Target, a thioredoxin family protein from Trichomonas vaginalis: MKEDPAVKTFKGTFEELKALVQQSHKLFVVDFFANWAIPSKRLLPHLSEIAKEHPDVEVIRIDIDKNEDISDHYQIVSVPHIKLLKSVTNNDFMEVAFVNGCQPDAIRSKIAQFN

Starting binder, a nanobody: QVQLVESGGGLVQAGGSLRLSCTASGRTSDSLYVAWFRQAPGKERDRVSAILWSIGSTWYHDSVKGRFTISRDNAKNTVYLQMNSLKPEDTAVYYCAARDLRDLFTDDDNYYWGQGTQVTVSS

Co-folded model of the target and the binder:
């Protein structure tokens, strides 16, 4: 089944993720997921809805099994784990919020707070 | 399609300086991530420094931080690597590489690569 264009899977390194966030000027909603996790699968259609509700926000996914440098950097221990990332300066970005688990309304609340 | 041409390599004594240039041609975009890699004989290719074309953000490997400076000239579509206080261990073929950040959602690890330029630092 083809992935929804509104929620793309990121395939780069941590340094490339940093560069992408710095360039975009958008709030990034990043779903750290695993294909073996039922709650991650359950969250995806909700993320698709959220992305369509907020075209000013970038919603992406990172497969923790295929991106060990990123998941190790953030010490991801459970999935889904959702980070909200935002550019702070030209040379950095920060995590402004997170959500653990399949909690679509919590994600919407964080977007409203930090967008 | 992006094409990259490096220049500026050569032979220099330890403590000396060189400036490498990487000129990009073809259809380019503001979303380019440009990096310098180096490969010494028998070693893996390592990223040395990088610059984000759009905003000029830079990154340096710890082994070159404080000695190397990456910069860009948008009018000339050129990225520079100023290499100061060169050491024999900096001897390598230096490669310019670029990746469009919009391509970070594919399975390919696709960089556009230059041909490489030799830097040799004698003691």
């Amino acid at each position: 089944m083809k992935e929804d264009p509104a929620v793309k899977t990121f395939k780069g390194t941590f340094e490339e993720l940093k560069a992408l966030v710095q360039q975009s000027h958008k709030l990034f909603v990043v779903d750290f997921f695993a294909n073996w996790a039922i709650p991650s699968k359950r969250l995806l259609p909700h993320l698709s809805e959220i992305a369509k509700e907020h075209p000013d926000v970038e919603v992406i996914r990172i497969d923790i099994d295929k991106n060990e440098d990123i998941s190790d950097h953030y010490q991801i221990v459970s999935v889904p784990h959702i980070k909200l990332l935002k550019s702070v300066t030209n040379n950095d970005f920060m995590e402004v919020a997170f959500v653990n688990g399949c909690q679509p309304d919590a994600i919407r609340s964080k977007i409203a707070q930090f967008n | 399609q992006v094409q990259l041409v490096e220049s500026g390599g050569g032979l220099v004594q330890a403590g000396g300086s060189l400036r490498l240039s990487c000129t990009a041609s073809g259809r380019t975009s503001d979303s380019l991530y440009v990096a310098w890699f180096r490969q010494a004989p028998g070693k893996e290719r390592d990223r040395v420094s990088a610059i984000l074309w759009s905003i000029g953000s830079t990154w340096y490997h710890d082994s070159v931080k404080g000695r190397f400076t990456i910069s860009r000239d948008n009018a000339k579509n050129t990225v520079y690597l100023q290499m100061n206080s060169l050491k024999p261990e900096d001897t390598a073929v230096y490669y310019c590489a670029a990746r469009d950040l919009r391509d970070l959602f594919t399975d390919d690890d696709n960089y556009y690569w230059g041909q490489g330029t030799q830097v040799t630092v004698s003691s």

The site centres on a target helix carrying Glu15, Glu16, Ala19, Leu20, Gln22 and Gln23. It also includes the loop from Lys8 to Thr13, Ile60 on a strand and Asn91 in another loop. Residues are numbered sequentially along each chain, with no antibody numbering scheme. All structures and effects on binding here are a prediction model's estimates, not measurements.

Each variant is compared with the working design, the best so far, which is initially the starting nanobody.

Q: What does isoleucine in place of the binder's Phe105 do?

A: It makes a poorer predicted binder. Phe105, in CDR3, lies against the target's Lys8, Thr9, Phe10, Leu20 and Ile60, whereas the variant cannot be placed reliably. A smaller, branched side chain probably covers this partly hydrophobic patch less well than a ring.

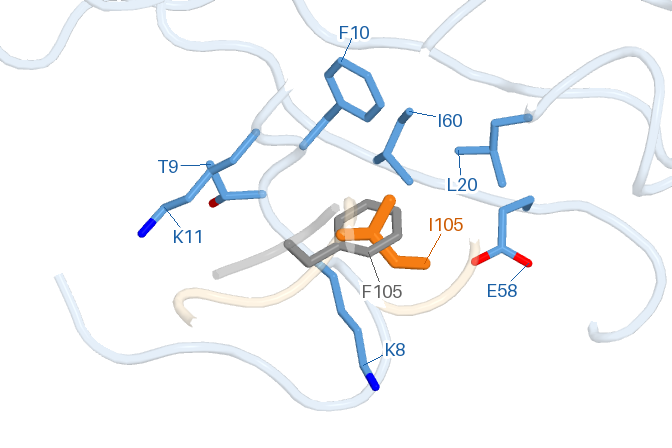
Isoleucine in place of Phe105 near target Phe10, Leu20 and Ile60, with the old side chain gray, the new one orange and target residues blue. In every panel, a dashed line is a polar contact in that particular model; some don't hold up in repeat predictions, and the text doesn't count them.

Q: What about tryptophan in place of Thr106 in CDR3?

A: The variant ranks worse. Threonine only grazes the target's Lys11, and with tryptophan the binding position becomes uncertain. The large ring may be hard to accommodate here.

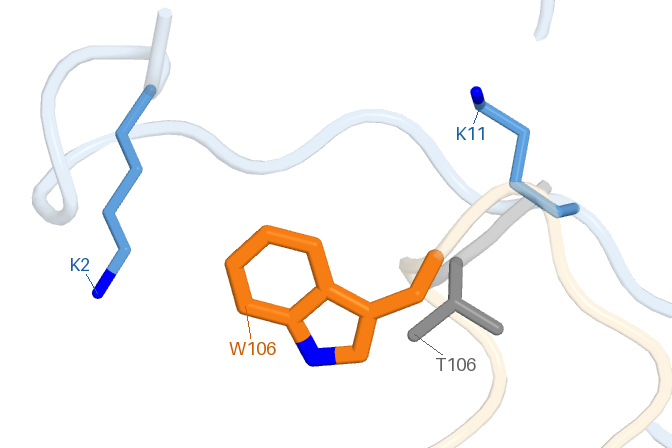
Tryptophan in place of Thr106, with target Lys2 and Lys11.

Q: Suppose CDR2 takes threonine in place of Ser54, leucine in place of Ile55 and aspartate in place of Ser57?

A: The combination is predicted to diminish binding. The original serines hydrogen-bond to the target's Gln23 and Asn91 respectively, and Ile55 rests on Gln22. The variant has no dependable modelled arrangement, and no single change can be blamed.

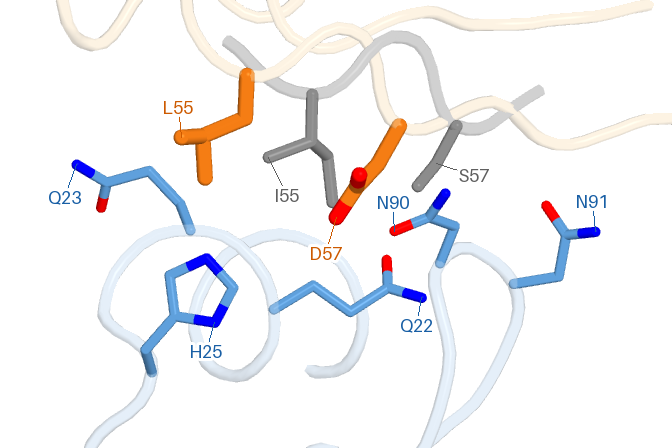
Leucine in place of Ile55 and aspartate in place of Ser57, near target Gln22, Gln23 and Asn91.

Q: How does serine in place of Thr106 fare?

A: It is predicted to be harmless, ranking about level. Like threonine, serine just brushes the target's Lys11, so the methyl group seems dispensable. The binder's Tyr33 and Trp59 gain contacts with target Glu16 and Glu15 respectively, while its Ser54 loses packing against Gln23. The working design stays.

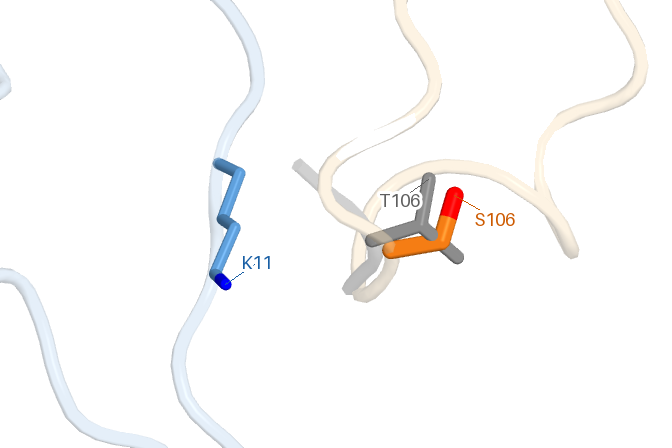
Serine in place of Thr106, beside target Lys11.

Q: And serine in place of Leu52 in CDR2?

A: The modelled interaction is about as strong as before. Leucine sits against the target's Ala19 and Gln23, while serine hardly reaches Ala19. The binder's Ser54 again loses packing, but its Tyr33 gains contact with target Glu16, perhaps compensating. The change is not adopted.

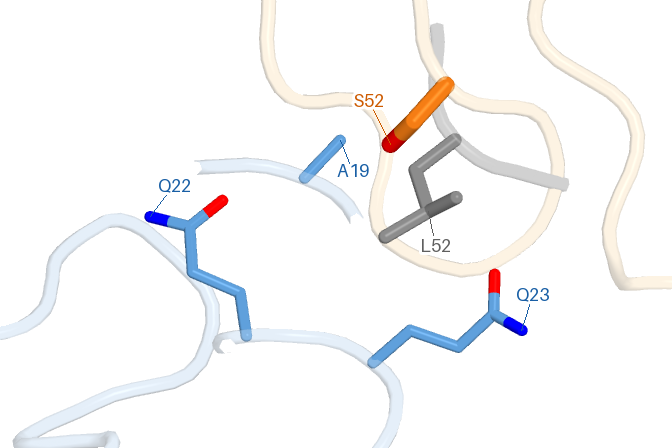
Serine in place of Leu52, facing target Ala19, Gln22 and Gln23.

Q: What follows from phenylalanine in place of Arg99 in CDR3?

A: The variant ranks far worse. Arginine lies against the target's Glu16 and forms a salt bridge with it; the variant finds no convincing placement. A neutral ring cannot supply that charge pairing, which likely explains the drop.

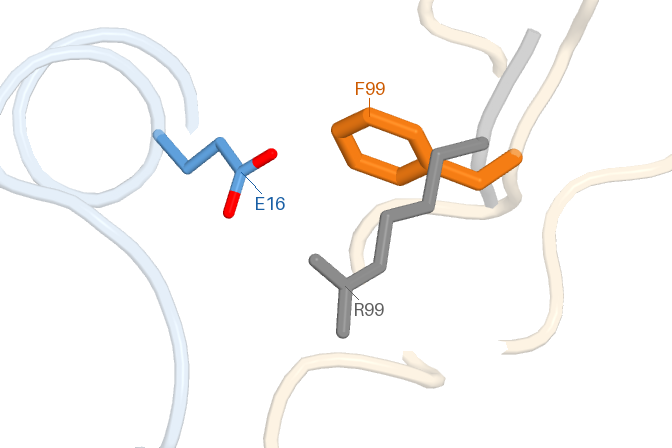
Phenylalanine in place of Arg99, with target Glu16.

Q: What happens with histidine in place of Leu104?

A: The modelled interaction gets weaker. This CDR3 leucine touches the target's Phe10 and Glu16 and makes a backbone-to-backbone hydrogen bond with Lys11. Histidine leaves the placement unresolved, perhaps because its polar ring suits Phe10 less well.

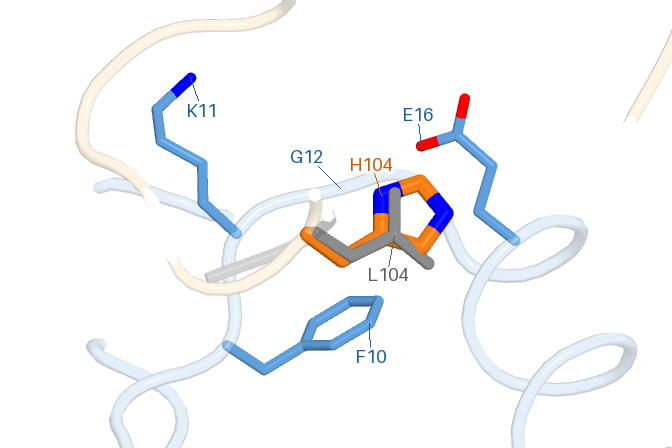
Histidine in place of Leu104, near target Phe10, Lys11 and Glu16.

Q: How about leucine in place of Phe105?

A: This is predicted to be harmful. The ring's fit against target Phe10, Leu20 and Ile60 gives way to an uncertain complex. With both leucine and isoleucine falling short, hydrophobicity alone seems insufficient.

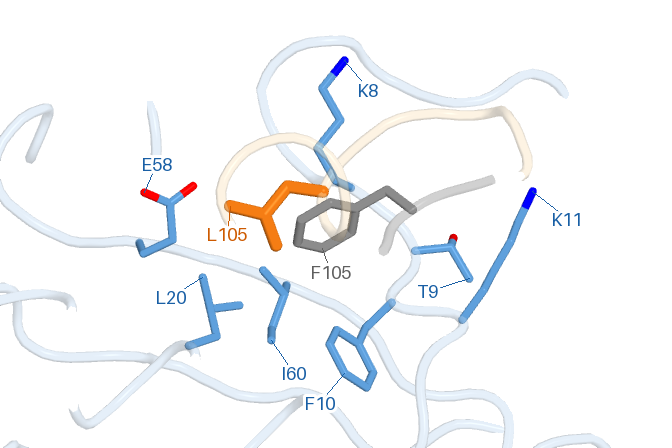
Leucine in place of Phe105, near target Phe10, Leu20 and Ile60.

Q: What does glutamate in place of Tyr33 in CDR1 do?

A: It gives a much poorer predicted binder. Tyrosine covers the target's Ala19, and the variant has no reliable placement. Glutamate removes the ring and plausibly brings a repelling charge close to target Glu15 and Glu16.

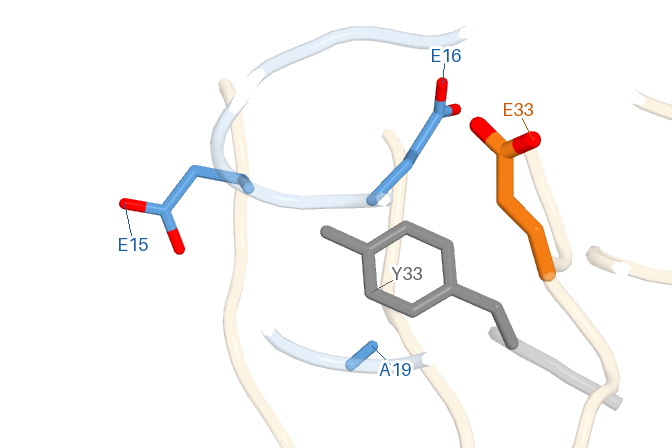
Glutamate in place of Tyr33, near target Glu15, Glu16 and Ala19.

Q: What of phenylalanine in place of Leu52, isoleucine in place of Leu101 and isoleucine in place of Asp107?

A: Together they are predicted to diminish binding sharply. Originally Leu52 meets the target's Ala19 and Gln23, Leu101 meets Ala19 and Leu20, and Asp107 forms a salt bridge with Lys11. The variant's position is unclear; altered shape, lost charge or both could be responsible.

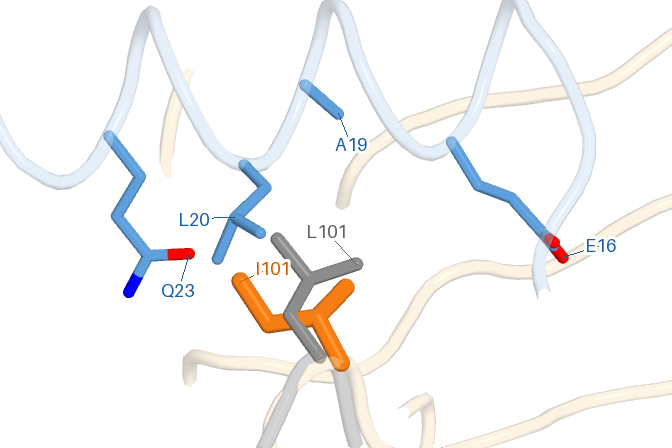
Isoleucine in place of Leu101, near target Glu16, Ala19 and Leu20.

Q: Suppose serine in place of Leu52 and serine in place of Thr106 are joined by glutamate in place of Asn110?

A: The variant ranks better and becomes the working design, with all three changes. Ser52 only skims target Ala19, Ser106 skims Lys11 as threonine did, and CDR3 position 110 has no consistent contact before or after. The binder's Tyr33 and Leu101 gain packing on target Glu16, and its Leu104 on Gly12, while its Ser54 loses packing on Gln23. Each serine was neutral alone and the glutamate is untested alone, so credit belongs to the set.

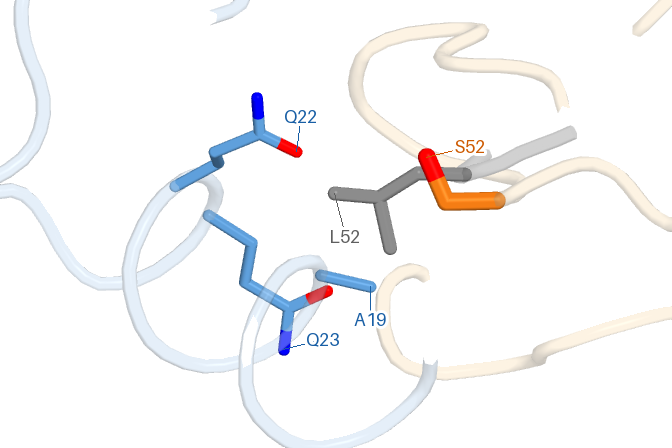
Serine in place of Leu52, with target Ala19, Gln22 and Gln23.

Q: How does valine in place of Ile55 fare?

A: It is predicted to boost binding and is carried forward. In this background, both side chains rest on the target's Gln22 and Gln23, so the contacts do not explain the gain.

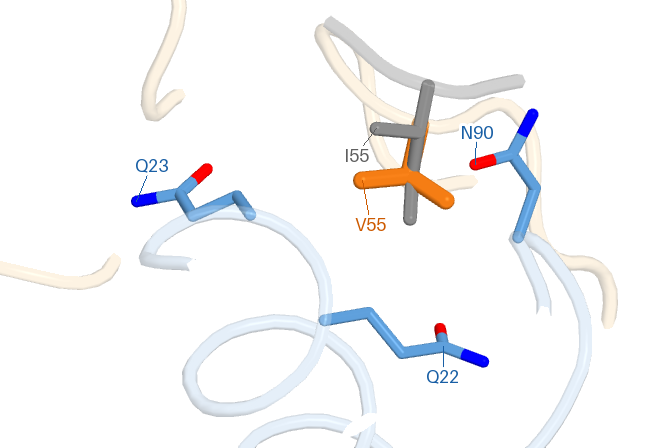
Valine in place of Ile55, beside target Gln22 and Gln23.

Q: What about leucine in place of Tyr33, alanine in place of Thr58 and glutamine in place of Asp109?

A: The modelled interaction gets much weaker. Leu33 keeps the tyrosine's contact with target Glu16 but loses Ala19. Position 58 trades a faint touch on Glu15 for one on Asn91, position 109 loses its slight contact with Lys11, and the binder's Leu104 leaves Gly12. The missing ring is a plausible cause, though it is not isolated.

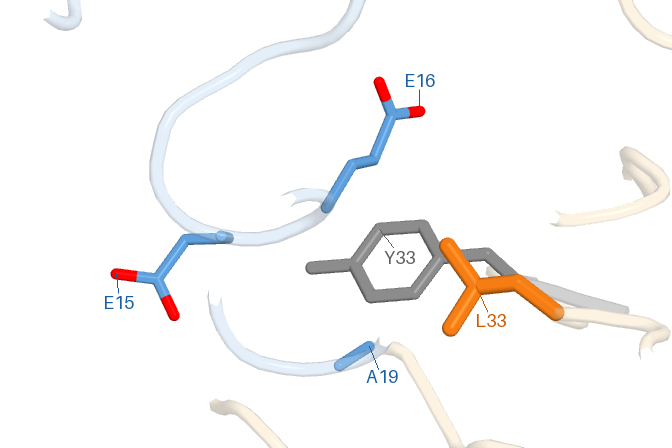
Leucine in place of Tyr33, near target Glu15, Glu16 and Ala19.

Q: And glycine in place of Val55?

A: The variant ranks far worse. Valine's packing on target Gln22 and Gln23 gives way to a marginal touch on Asn91. The binder's Ser57 gains contact with Ala19, and its Leu104 loses Gly12. Glycine has no side chain to cover the glutamines and may also loosen CDR2.

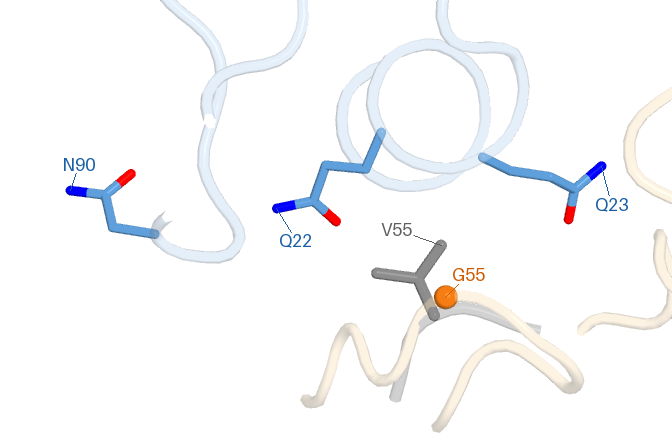
Glycine in place of Val55, beside target Gln22 and Gln23.

Q: What comes of leucine in place of each of Ser52, Arg99 and Ser106?

A: This is a far poorer predicted binder. The serines only graze target Ala19 and Lys11, whereas Arg99 pairs with Glu16. The variant cannot be positioned with confidence. Losing the salt bridge is a likely contributor, as with phenylalanine at 99, but the changes cannot be separated.

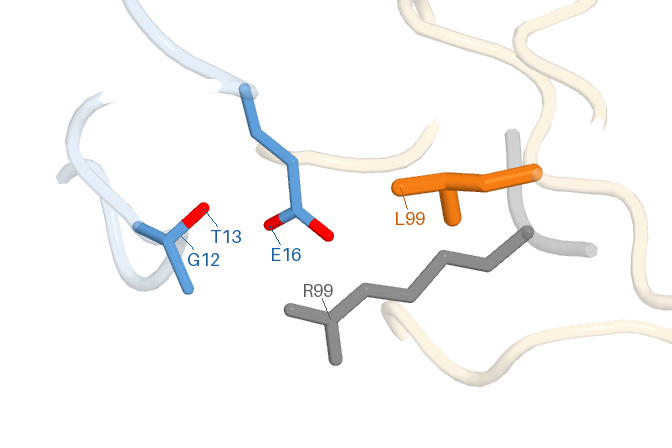
Leucine in place of Arg99, near target Gly12, Thr13 and Glu16.

Q: What does proline in place of Asp109 in CDR3 do?

A: It is predicted to be helpful and joins the working design. Aspartate scarcely reaches the target's Lys11, while proline packs against it, and the binder's Ser106 gains a backbone hydrogen bond to that lysine. The rigid ring may hold CDR3 in a suitable shape.

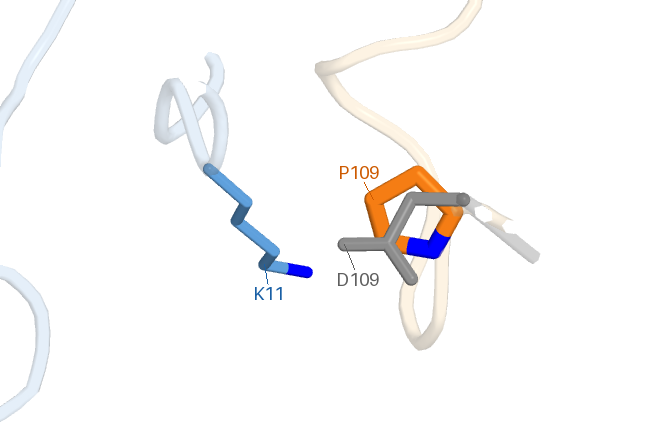
Proline in place of Asp109, beside target Lys11.

Q: Suppose CDR3 takes lysine in place of Arg99, isoleucine in place of Leu101 and valine in place of Pro109?

A: The variant ranks far worse, and the nanobody docks differently. Lys99 makes no consistent contact where arginine paired with target Glu16. Ile101 meets Val96 instead of Glu16, Ala19 and Leu20, and Val109 lacks proline's contact with Lys11. Keeping a positive charge at 99 does not preserve the interface in this combination.

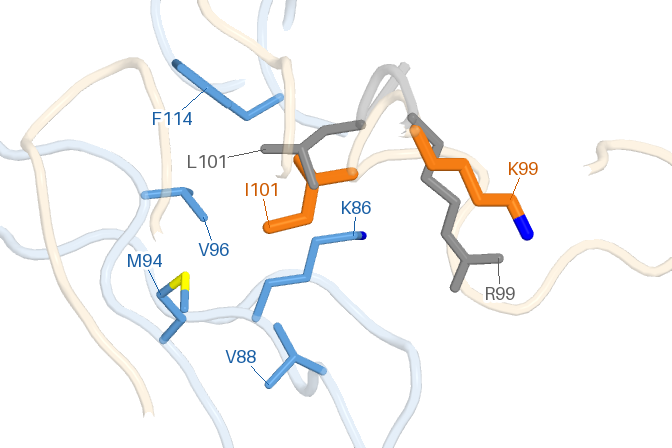
Isoleucine in place of Leu101 and lysine in place of Arg99, with the old binder laid onto the new pose near target Lys86, Met94 and Val96.

Q: How about isoleucine in place of Ser52?

A: The modelled interaction gets much weaker. Isoleucine packs against the target's Ala19, which serine barely reaches, but the binder's Tyr33 loses contact with Glu15. Since leucine was tolerated here in the starting design, the cause may be isoleucine's branching near the backbone, or the altered surroundings, more than size alone.

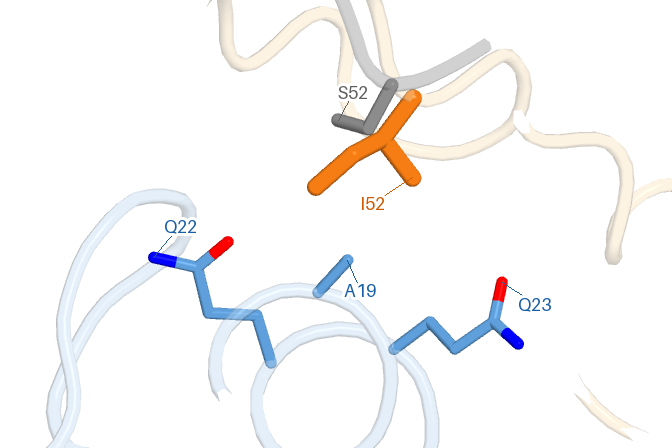
Isoleucine in place of Ser52, facing target Ala19, Gln22 and Gln23.

The best design overall carries Ser52, Val55, Ser106, Pro109 and Glu110. It ranks far better than the start, and its predicted interface is moderately confident.

Its sequence: QVQLVESGGGLVQAGGSLRLSCTASGRTSDSLYVAWFRQAPGKERDRVSAISWSVGSTWYHDSVKGRFTISRDNAKNTVYLQMNSLKPEDTAVYYCAARDLRDLFSDDPEYYWGQGTQVTVSS

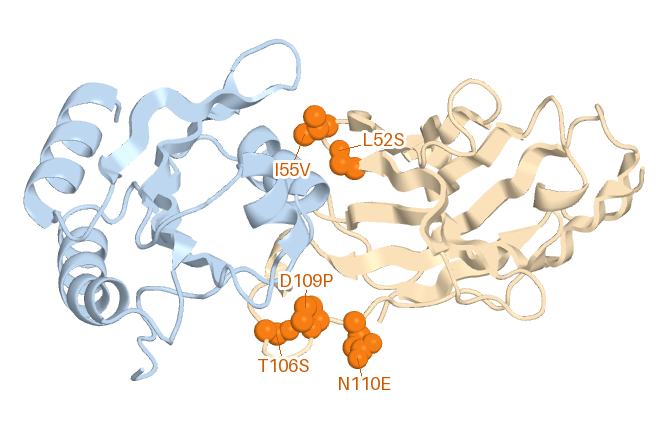
The whole final complex, with the target pale blue, the binder pale orange and side chains that differ from the start as orange spheres.

Against this target, the predictions favor a CDR3 with aromatic Phe105 over the target's Phe10, Leu20 and Ile60, hydrophobic Leu104 against Phe10, and Arg99 paired with Glu16. They favor Pro109 against target Lys11, which also pairs with the binder's Asp107. Along the helix, they favor Tyr33's ring over Glu15, Glu16 and Ala19, and compact Val55 against Gln22 and Gln23. The binder's Leu101 covers Ala19 and Leu20, though it and Asp107 were only changed in combinations. Small serines suffice at binder positions 52 and 106.

The predictions argue against removing the ring at binder position 105 or the arginine at 99, and against glutamate at 33, isoleucine at 52, glycine at 55, histidine at 104 and tryptophan at 106.